The target is the protein with UniProt accession Q9P4D8.

Target sequence: MDFMKPETVLDLGNIRDALVRMEDTIIFNFIERSQFYASPSVYKVNQFPIPNFDGSFLDWLLSQHERIHSQVRRYDAPDEVPFFPNVLEKTFLPKINYPSVLASYADEINVNKEILKIYTSEIVPGIAAGSGEQEDNLGSCAMADIECLQSLSRRIHFGRFVAEAKFISEGDKIVDLIKKRDVEGIEALITNAEVEKRILDRLLEKGRAYGTDPTLKFTQHIQSKVKPEVIVKIYKDFVIPLTKKVEVDYLLRRLEDEEDDDATQKSGGYVDRFLSSGLY

Starting nanobody (VHH), numbered sequentially along the chain: QVQLVETGGGLVQPGGSLRLSCTASGFTFSDYDMNWVRQAPGKGLEWLSSIYSSGGTIHYADSVKGRFTISRDNAKNTLYLQMNSLQPDDTAVYFCARIEHSSGMIFFDYWGQGTQVTVSS

In silico complex, binder last:
């Protein structure tokens, strides 16, 4: 999938392949995080004397990563969604103008605050090696957390691409539901219990045998630390529901682009819109 | 019950052409996006082309772009693949697949039995 080539982005096979590979990345990142204890001090507000900052150690570290990465165009890409939009800075690289594939408001569909909350309160306790502190490894632990959070964010917000594909395919069916603001009707339209079961069955299979992907074989020596059923439960309880929330939120606004003149005149990504608006 | 039946495979010389058909039954064909997929001997699945339910949006894999043409006739419940300039590495079993967009996933939920295409001199 090449975001400079719109025809590759809305290719249903490319969307599917990206989503399937994101499963592997999430499983790998959970296995890596499982090497550390829960280390609740990483997530406690003002636990450490960080100058000019009010938040947790994880909040600070992730915000600095996002600030630096924004300067090299990371959040100009259509598939990148920041946890801390307020820290983004203008790139010092030449501007890239990605073709518009998603609706003009796609960058406003952002559930990262909820992802961060669920990650620290539900996911970390479920995958950590133990409930205590690991004071010697706080930095390494938080780096593993960043990888987990970023992979979860990408997978969940990729629901915007699935929703756009759904609208192209079934727009006639969806338009009436959007006009009525029928959230439950839209959720029902995008929900398939058999598809959800097949996602969970694939994750269980991958977790047990690291799937059929040869790149998972190198993790066999550490797979005993995270049970596949825990990964499946995280998907069932959080990843799938949050992805569907992203899809519903995206579709509810989709007619805004049909009423707007020429969406092709809109440019820039998350950074440009955020900096120019002065808003989150 | 959903059924997909591929026809039109066979033996063809390099540079030749074939037209594959996929007849659908047991569902409202015009409601679903469709896909052509192939599997060469000893290889994994390669998805070749997708077409949206309206017939308006069409995508091709780079390996077949410019040589293959997907189309559909919603009145006849039939999906087509016109294959031109066939080469020996196009030898495979060709499947049509139905596409399901749900629950944050794109899924190929029903497949035909496939039709064999052999390109040999």
């Amino acid at each position: 999938m090449d975001f400079m080539k719109p025809e590759t982005v809305l290719d249903l096979g490319n969307i599917r392949d990206a989503l399937v590979r994101m499963e592997d990345t999430i499983i790998f990142n959970f296995i890596e995080r499982s090497q550390f204890y829960a280390s609740p001090s990483v997530y406690k507000v003002n636990q450490f004397p960080i100058p000019n900052f009010d938040g947790s150690f994880l909040d600070w570290l992730l915000s600095q990563h996002e600030r630096i990465h924004s300067q090299v165009r990371r959040y100009d890409a259509p598939d990148e969604v920041p946890f801390f939009p307020n820290v983004l800075e203008k790139t010092f690289l030449p501007k890239i103008n990605y073709p518009s594939v998603l609706a003009s408001y796609a960058d406003e569909i952002n559930v990262n605050k909820e992802i961060l909350k669920i990650y620290t309160s539900e996911i970390v306790p479920g995958i950590a090696a133990g409930s205590g502190e690991q004071e010697d490894n706080l930095g390494s632990c938080a780096m593993a957390d960043i990888e987990c959070l970023q992979s979860l964010s990408r997978r969940i917000h990729f629901g915007r691409f699935v929703a756009e594909a759904k609208f192209i395919s079934e727009g006639d069916k969806i338009v009436d539901l959007i006009k009525k603001r029928d959230v439950e009707g839209i959720e029902a339209l995008i929900t398939n219990a058999e598809v959800e079961k097949r996602i969970l069955d694939r994750l269980l299979e991958k977790g047990r045998a690291y799937g059929t992907d040869p790149t998972l074989k190198f993790t066999q020596h550490i797979q005993s630390k995270v049970k596949p059923e825990v990964i499946v439960k995280i998907y069932k309880d959080f990843v799938i529901p949050l992805t569907k929330k992203v899809e519903v939120d995206y579709l509810l606004r989709r007619l805004e682009d049909e009423e707007d003149d020429d969406a092709t005149q809109k440019s820039g990504g998350y950074v440009d819109r955020f900096l120019s608006s002065g808003l989150y | 019950q959903v059924q997909l039946v591929e026809t039109g495979g066979g033996l063809v010389q390099p540079g030749g052409s074939l037209r594959l058909s996929c007849t659908a039954s047991g569902f409202t064909f015009s409601d679903y996006d469709m896909n052509w997929v192939r599997q060469a001997p000893g290889k994994g699945l390669e998805w070749l082309s997708s077409i949206y339910s309206s017939g308006g949006t069409i995508h091709y894999a780079d390996s077949v772009k410019g040589r293959f043409t997907i189309s559909r006739d919603n009145a006849k419940n039939t999906l087509y693949l016109q294959m031109n300039s066939l080469q020996p590495d196009d030898t495979a079993v060709y499947f049509c697949a139905r596409i399901e967009h749900s629950s944050g996933m794109i899924f190929f939920d029903y497949w035909g039995q496939g039709t064999q295409v052999t390109v040999s001199s």

All structures and binding effects here are computational predictions, not experimental measurements.

## Mutant 1: H59V

Binder H59, in CDR2, rests against target E7, L10 and D11. Against the starting design, H59V is predicted to leave binding about unchanged, so the start remains the incumbent. Valine keeps E7 and D11 but loses L10, and binder Y52 loses its hydrogen bond to that residue. New contacts, including binder I58 with target D11 and L12, may offset the losses.

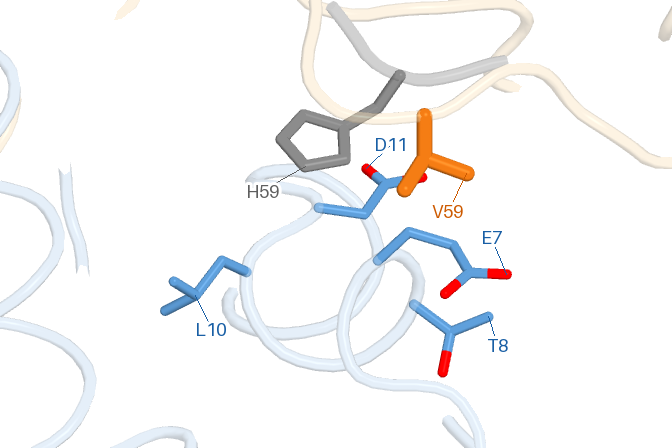
H59V beside target E7, L10 and D11, with the old side chain gray, the new one orange and target residues blue. The close-ups each come from a single predicted structure, whose polar contacts are dashed; the text goes by what most predictions agree on, which may be fewer bonds.

## Mutant 2: D33Q

Binder D33, in CDR1, touches target L12 and hydrogen-bonds to target S169. The D33Q variant is predicted to bind far less tightly than the incumbent and is dropped. It has no reliable modelled placement, so contacts cannot explain the loss, though aspartate's short reach or charge may matter.

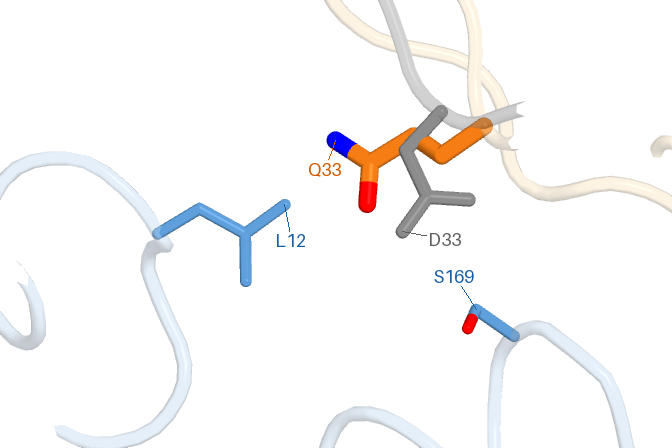
D33Q with target L12 and S169.

## Mutant 3: H59T

Threonine replaces binder H59, which lies against target E7, L10 and D11. Upon H59T, the complex is predicted to form more readily, and this mutant becomes the incumbent. T59 keeps all three contacts and adds a hydrogen bond to D11, while binder W47 and S50 gain hydrogen bonds to the target backbone. Since the similarly sized valine brings no gain, the hydroxyl is the likely reason.

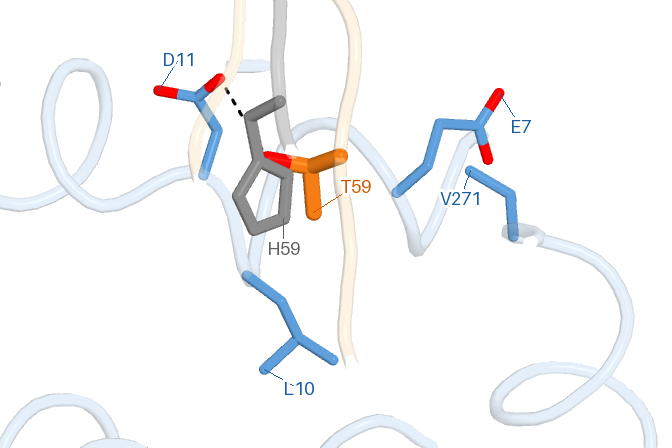
H59T with target E7, L10, D11 and V271.

## Mutant 4: S53T/H101W

Binder S53 (CDR2) hydrogen-bonds to the backbone of target S169. Binder H101 (CDR3) touches target A165 and K166, and hydrogen-bonds to K166 and S169. Once S53T/H101W is made, the predicted interaction is severely undermined, and neither edit is kept. The binder cannot be placed with confidence. Added bulk near S169 is a possible cause, but the two edits cannot be separated.

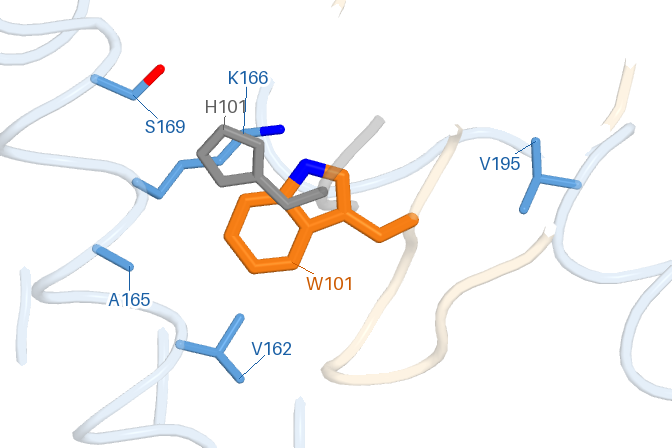
H101W with target V162, A165, K166, S169 and V195.

## Mutant 5: D33E

This edit lengthens binder D33, which contacts target L12 and S169, by one methylene. Against the incumbent, D33E is predicted to make a much poorer binder and is discarded. No dependable pose emerges. Glutamate keeps the charge yet fares like glutamine, suggesting that the position does not tolerate extra length.

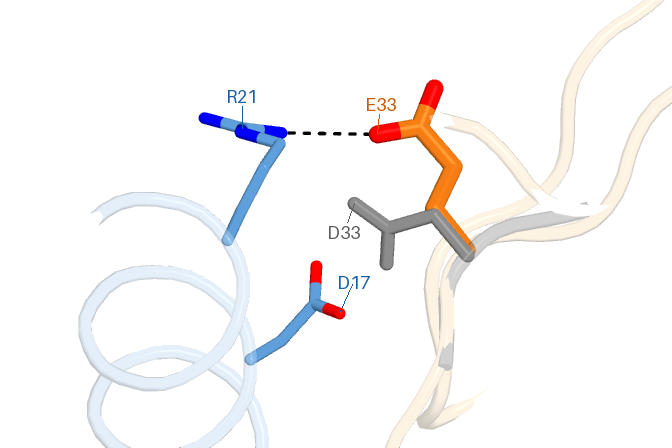
D33E with target D17 and R21, the old binder laid onto the new pose.

## Mutant 6: S53K

Lysine replaces binder S53, a hydrogen-bond partner of the target S169 backbone. The variant is expected to bind far less tightly than the incumbent, so serine stays. Its position on the target is uncertain. A long cationic chain plausibly cannot reproduce serine's close approach to the helix.

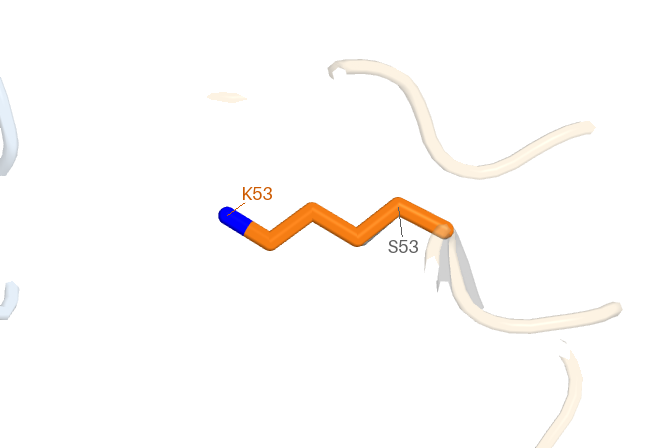
S53K, the old binder laid onto the new pose, with no target residue near enough to draw.

## Mutant 7: H101Y/M105W

In CDR3, binder H101 contacts target A165, K166 and S169, while binder M105 sits against target L19 and I199. With both edits, the complex is computed to form more readily, making this the new incumbent. Y101 lies against the same three residues without histidine's hydrogen bonds, and W105 adds target R155 to methionine's contacts. Binder E100 also gains a hydrogen bond to target N192. The larger aromatic rings may cover the helices better, but neither edit can be credited alone.

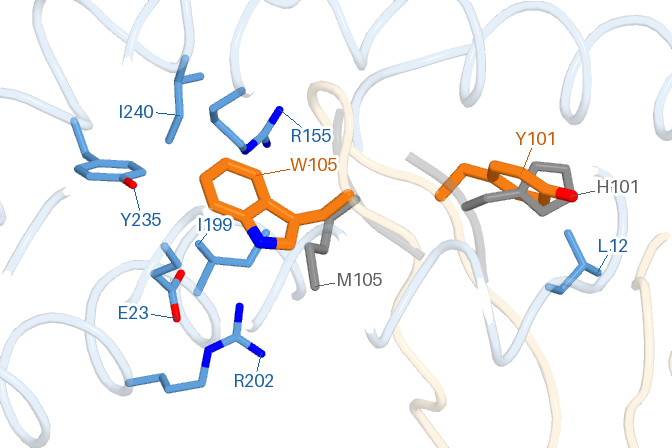
H101Y/M105W with target L12, E23, R155, I199 and R202.

## Mutant 8: F107M

Binder F107, in CDR3, leans on target V195 and R198. Once F107M is made, the modelled interaction is greatly weakened, and the incumbent stands. Methionine touches the same two residues, so local contacts do not explain the drop. Farther away, binder W47 loses its hydrogen bond to target G13 and its contact with D17, and binder D33 loses target L12.

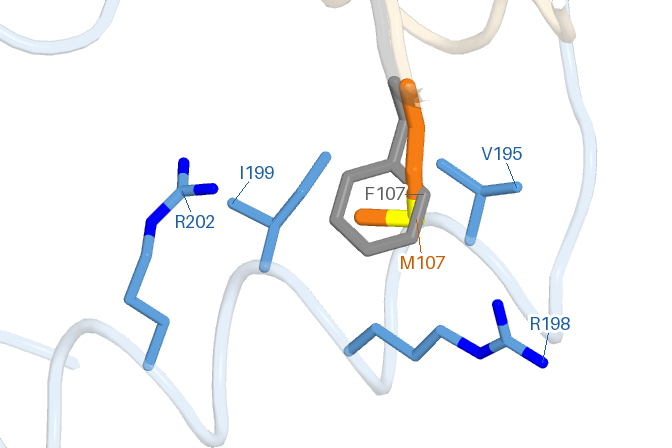
F107M with target V195, R198, I199 and R202.

## Mutant 9: F107W

A larger ring replaces binder F107 beside target V195 and R198. Compared with the incumbent, F107W is predicted to give a far poorer binder and is not retained. There is no trustworthy pose to inspect, though the indole may be too bulky for this spot.

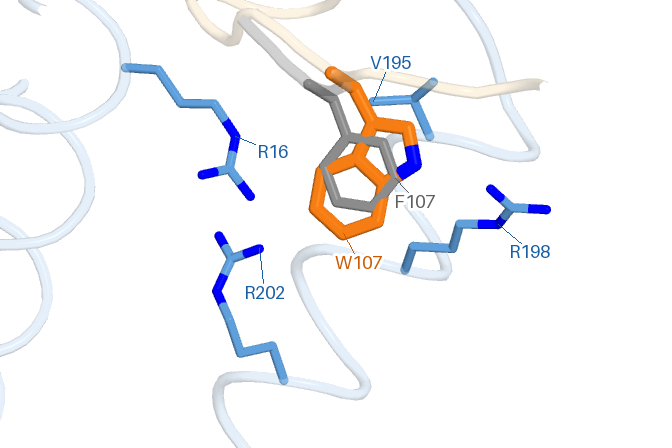
F107W with target R16, V195, R198 and R202.

## Mutant 10: E100Y/W105M

Binder E100 (CDR3) hydrogen-bonds to target N192 and touches V195, while binder W105 meets target L19, R155 and I199. The double mutant is predicted to bind much less tightly than the incumbent, and both edits are dropped. No reliable placement is found. Earlier incumbents dock with M105, which casts suspicion on E100Y, although that edit is not isolated here.

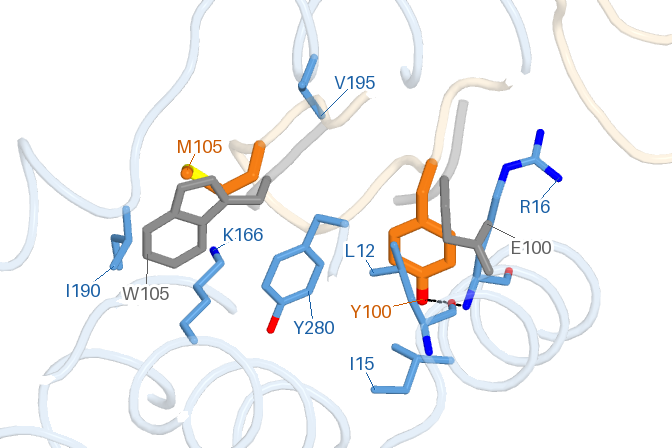
E100Y/W105M with target L12, I15, R16, K166, I190 and V195, the old binder laid onto the new pose.

## Mutant 11: F107E

Glutamate replaces binder F107, whose ring contacts target V195 and R198. Upon F107E, the complex is predicted to form more readily, and the mutant takes over as incumbent. E107 keeps both contacts and adds salt bridges to target R16 and R202. Charge pairing with this arginine cluster, unavailable to phenylalanine, methionine or tryptophan, probably outweighs the contacts lost by neighbouring binder I106 and F108.

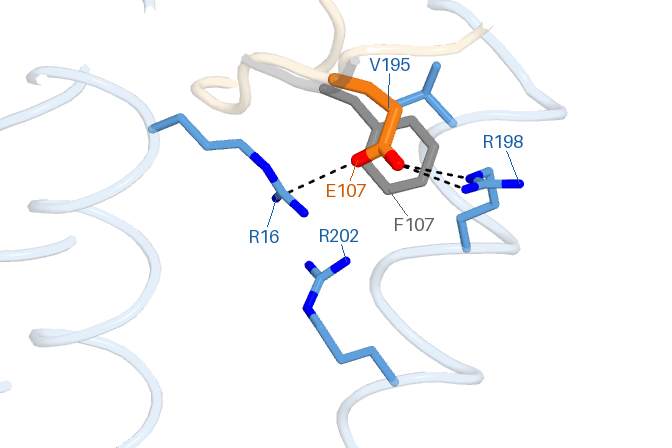
F107E with target R16, V195, R198 and R202.

## Mutant 12: S53N/G104S

Binder S53 hydrogen-bonds to both the backbone and side chain of target S169, and the backbone of binder G104 (CDR3) bonds to target R155 and E247. Once S53N/G104S is made, the computed interaction is badly undermined, so the incumbent is unchanged. The pose is too uncertain to interpret. Either enlargement could disturb closely spaced hydrogen bonds.

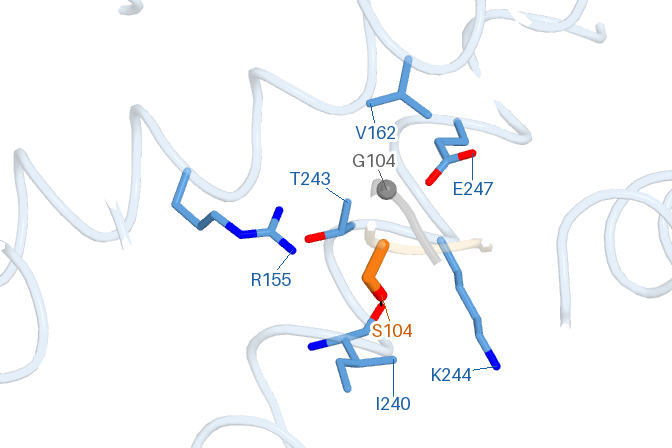
G104S with target R155, V162, I240, T243, K244 and E247.

## Mutant 13: Y52K

Binder Y52, in CDR2, nestles among target L12, A165, I168 and S169 and hydrogen-bonds to the L10 backbone. Against the incumbent, Y52K is predicted to leave a much poorer binder and is set aside. Lysine only grazes L10, L12 and A165, and the hydrogen bond disappears. A flexible, charged chain seems ill suited to this largely nonpolar site.

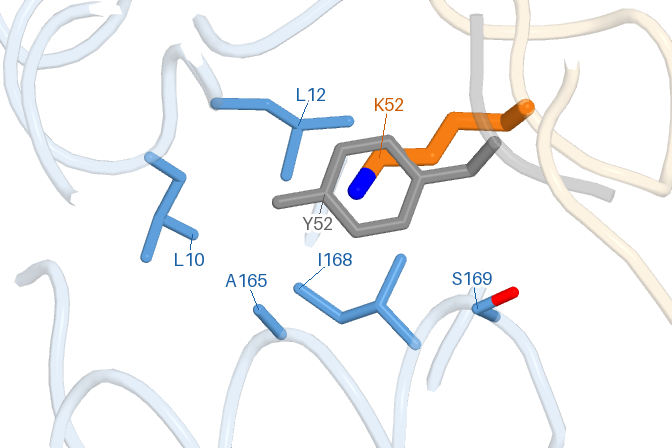
Y52K with target L10, L12, A165, I168 and S169.

## Mutant 14: S103N

Binder S103, in CDR3, pairs backbone to backbone with target I190, hydrogen-bonds to E196 and touches K244. The S103N variant is predicted to bind far less tightly than the incumbent and is not carried forward. Asparagine keeps both bonds and adds one to the target N192 backbone, but loses K244. Binder W47 also loses target D17, and binder D33 loses target L12. The larger side chain may shift the binder, though the local contacts hardly explain so large a drop.

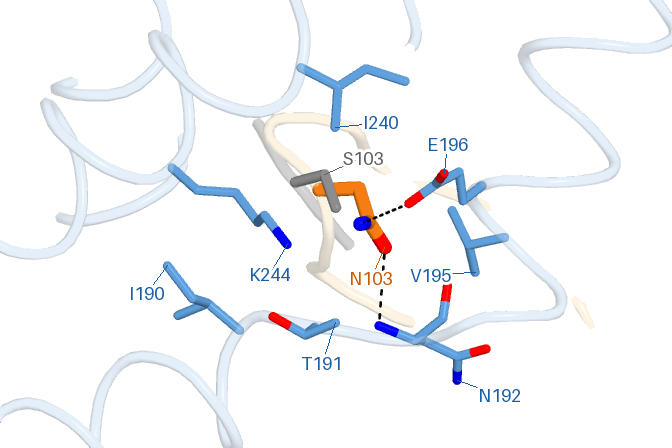
S103N with target I190, N192, E196 and K244.

## Overall best design

The best design is mutant 11, which carries H59T/H101Y/M105W/F107E and is predicted to bind far better than the start.

Final sequence: QVQLVETGGGLVQPGGSLRLSCTASGFTFSDYDMNWVRQAPGKGLEWLSSIYSSGGTITYADSVKGRFTISRDNAKNTLYLQMNSLQPDDTAVYFCARIEYSSGWIEFDYWGQGTQVTVSS

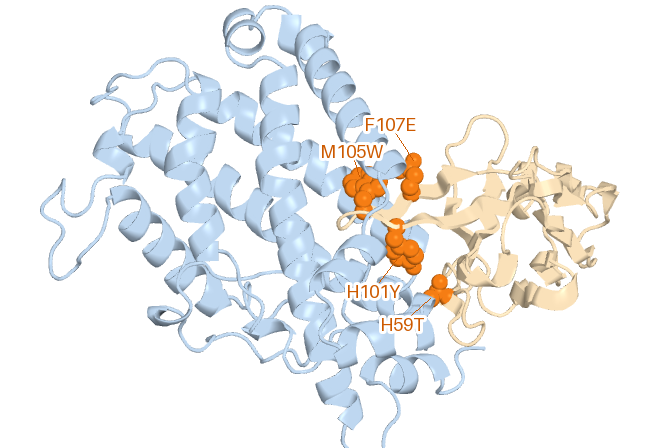
The whole final complex, with the target pale blue, the binder pale orange and side chains that differ from the start as orange spheres.

## What this target wants from a binder

In the binder's CDR1 and CDR2, the predictions favor an aromatic Y52 against target L12, A165 and I168, short polar D33 and S53 facing target S169, and a small hydroxyl-bearing T59 beside target D11.

In CDR3, they favor an acidic E107 between target R16 and R202, along with the aromatic pair Y101 and W105, whose benefit is seen only jointly. In the final model, Y101 covers target A165, K166 and S169, and W105 lies among target R16, L19, V20, E23, I199 and R202. They also favor retaining binder E100, S103 and G104, which hydrogen-bond to target R155, I190, N192, E196 and E247.

The edits to avoid are longer side chains at binder 33, lysine at 52 or 53, asparagine at 103, and methionine or tryptophan at 107. S53T, S53N, E100Y, H101W and G104S are suspect, but appear only in double mutants.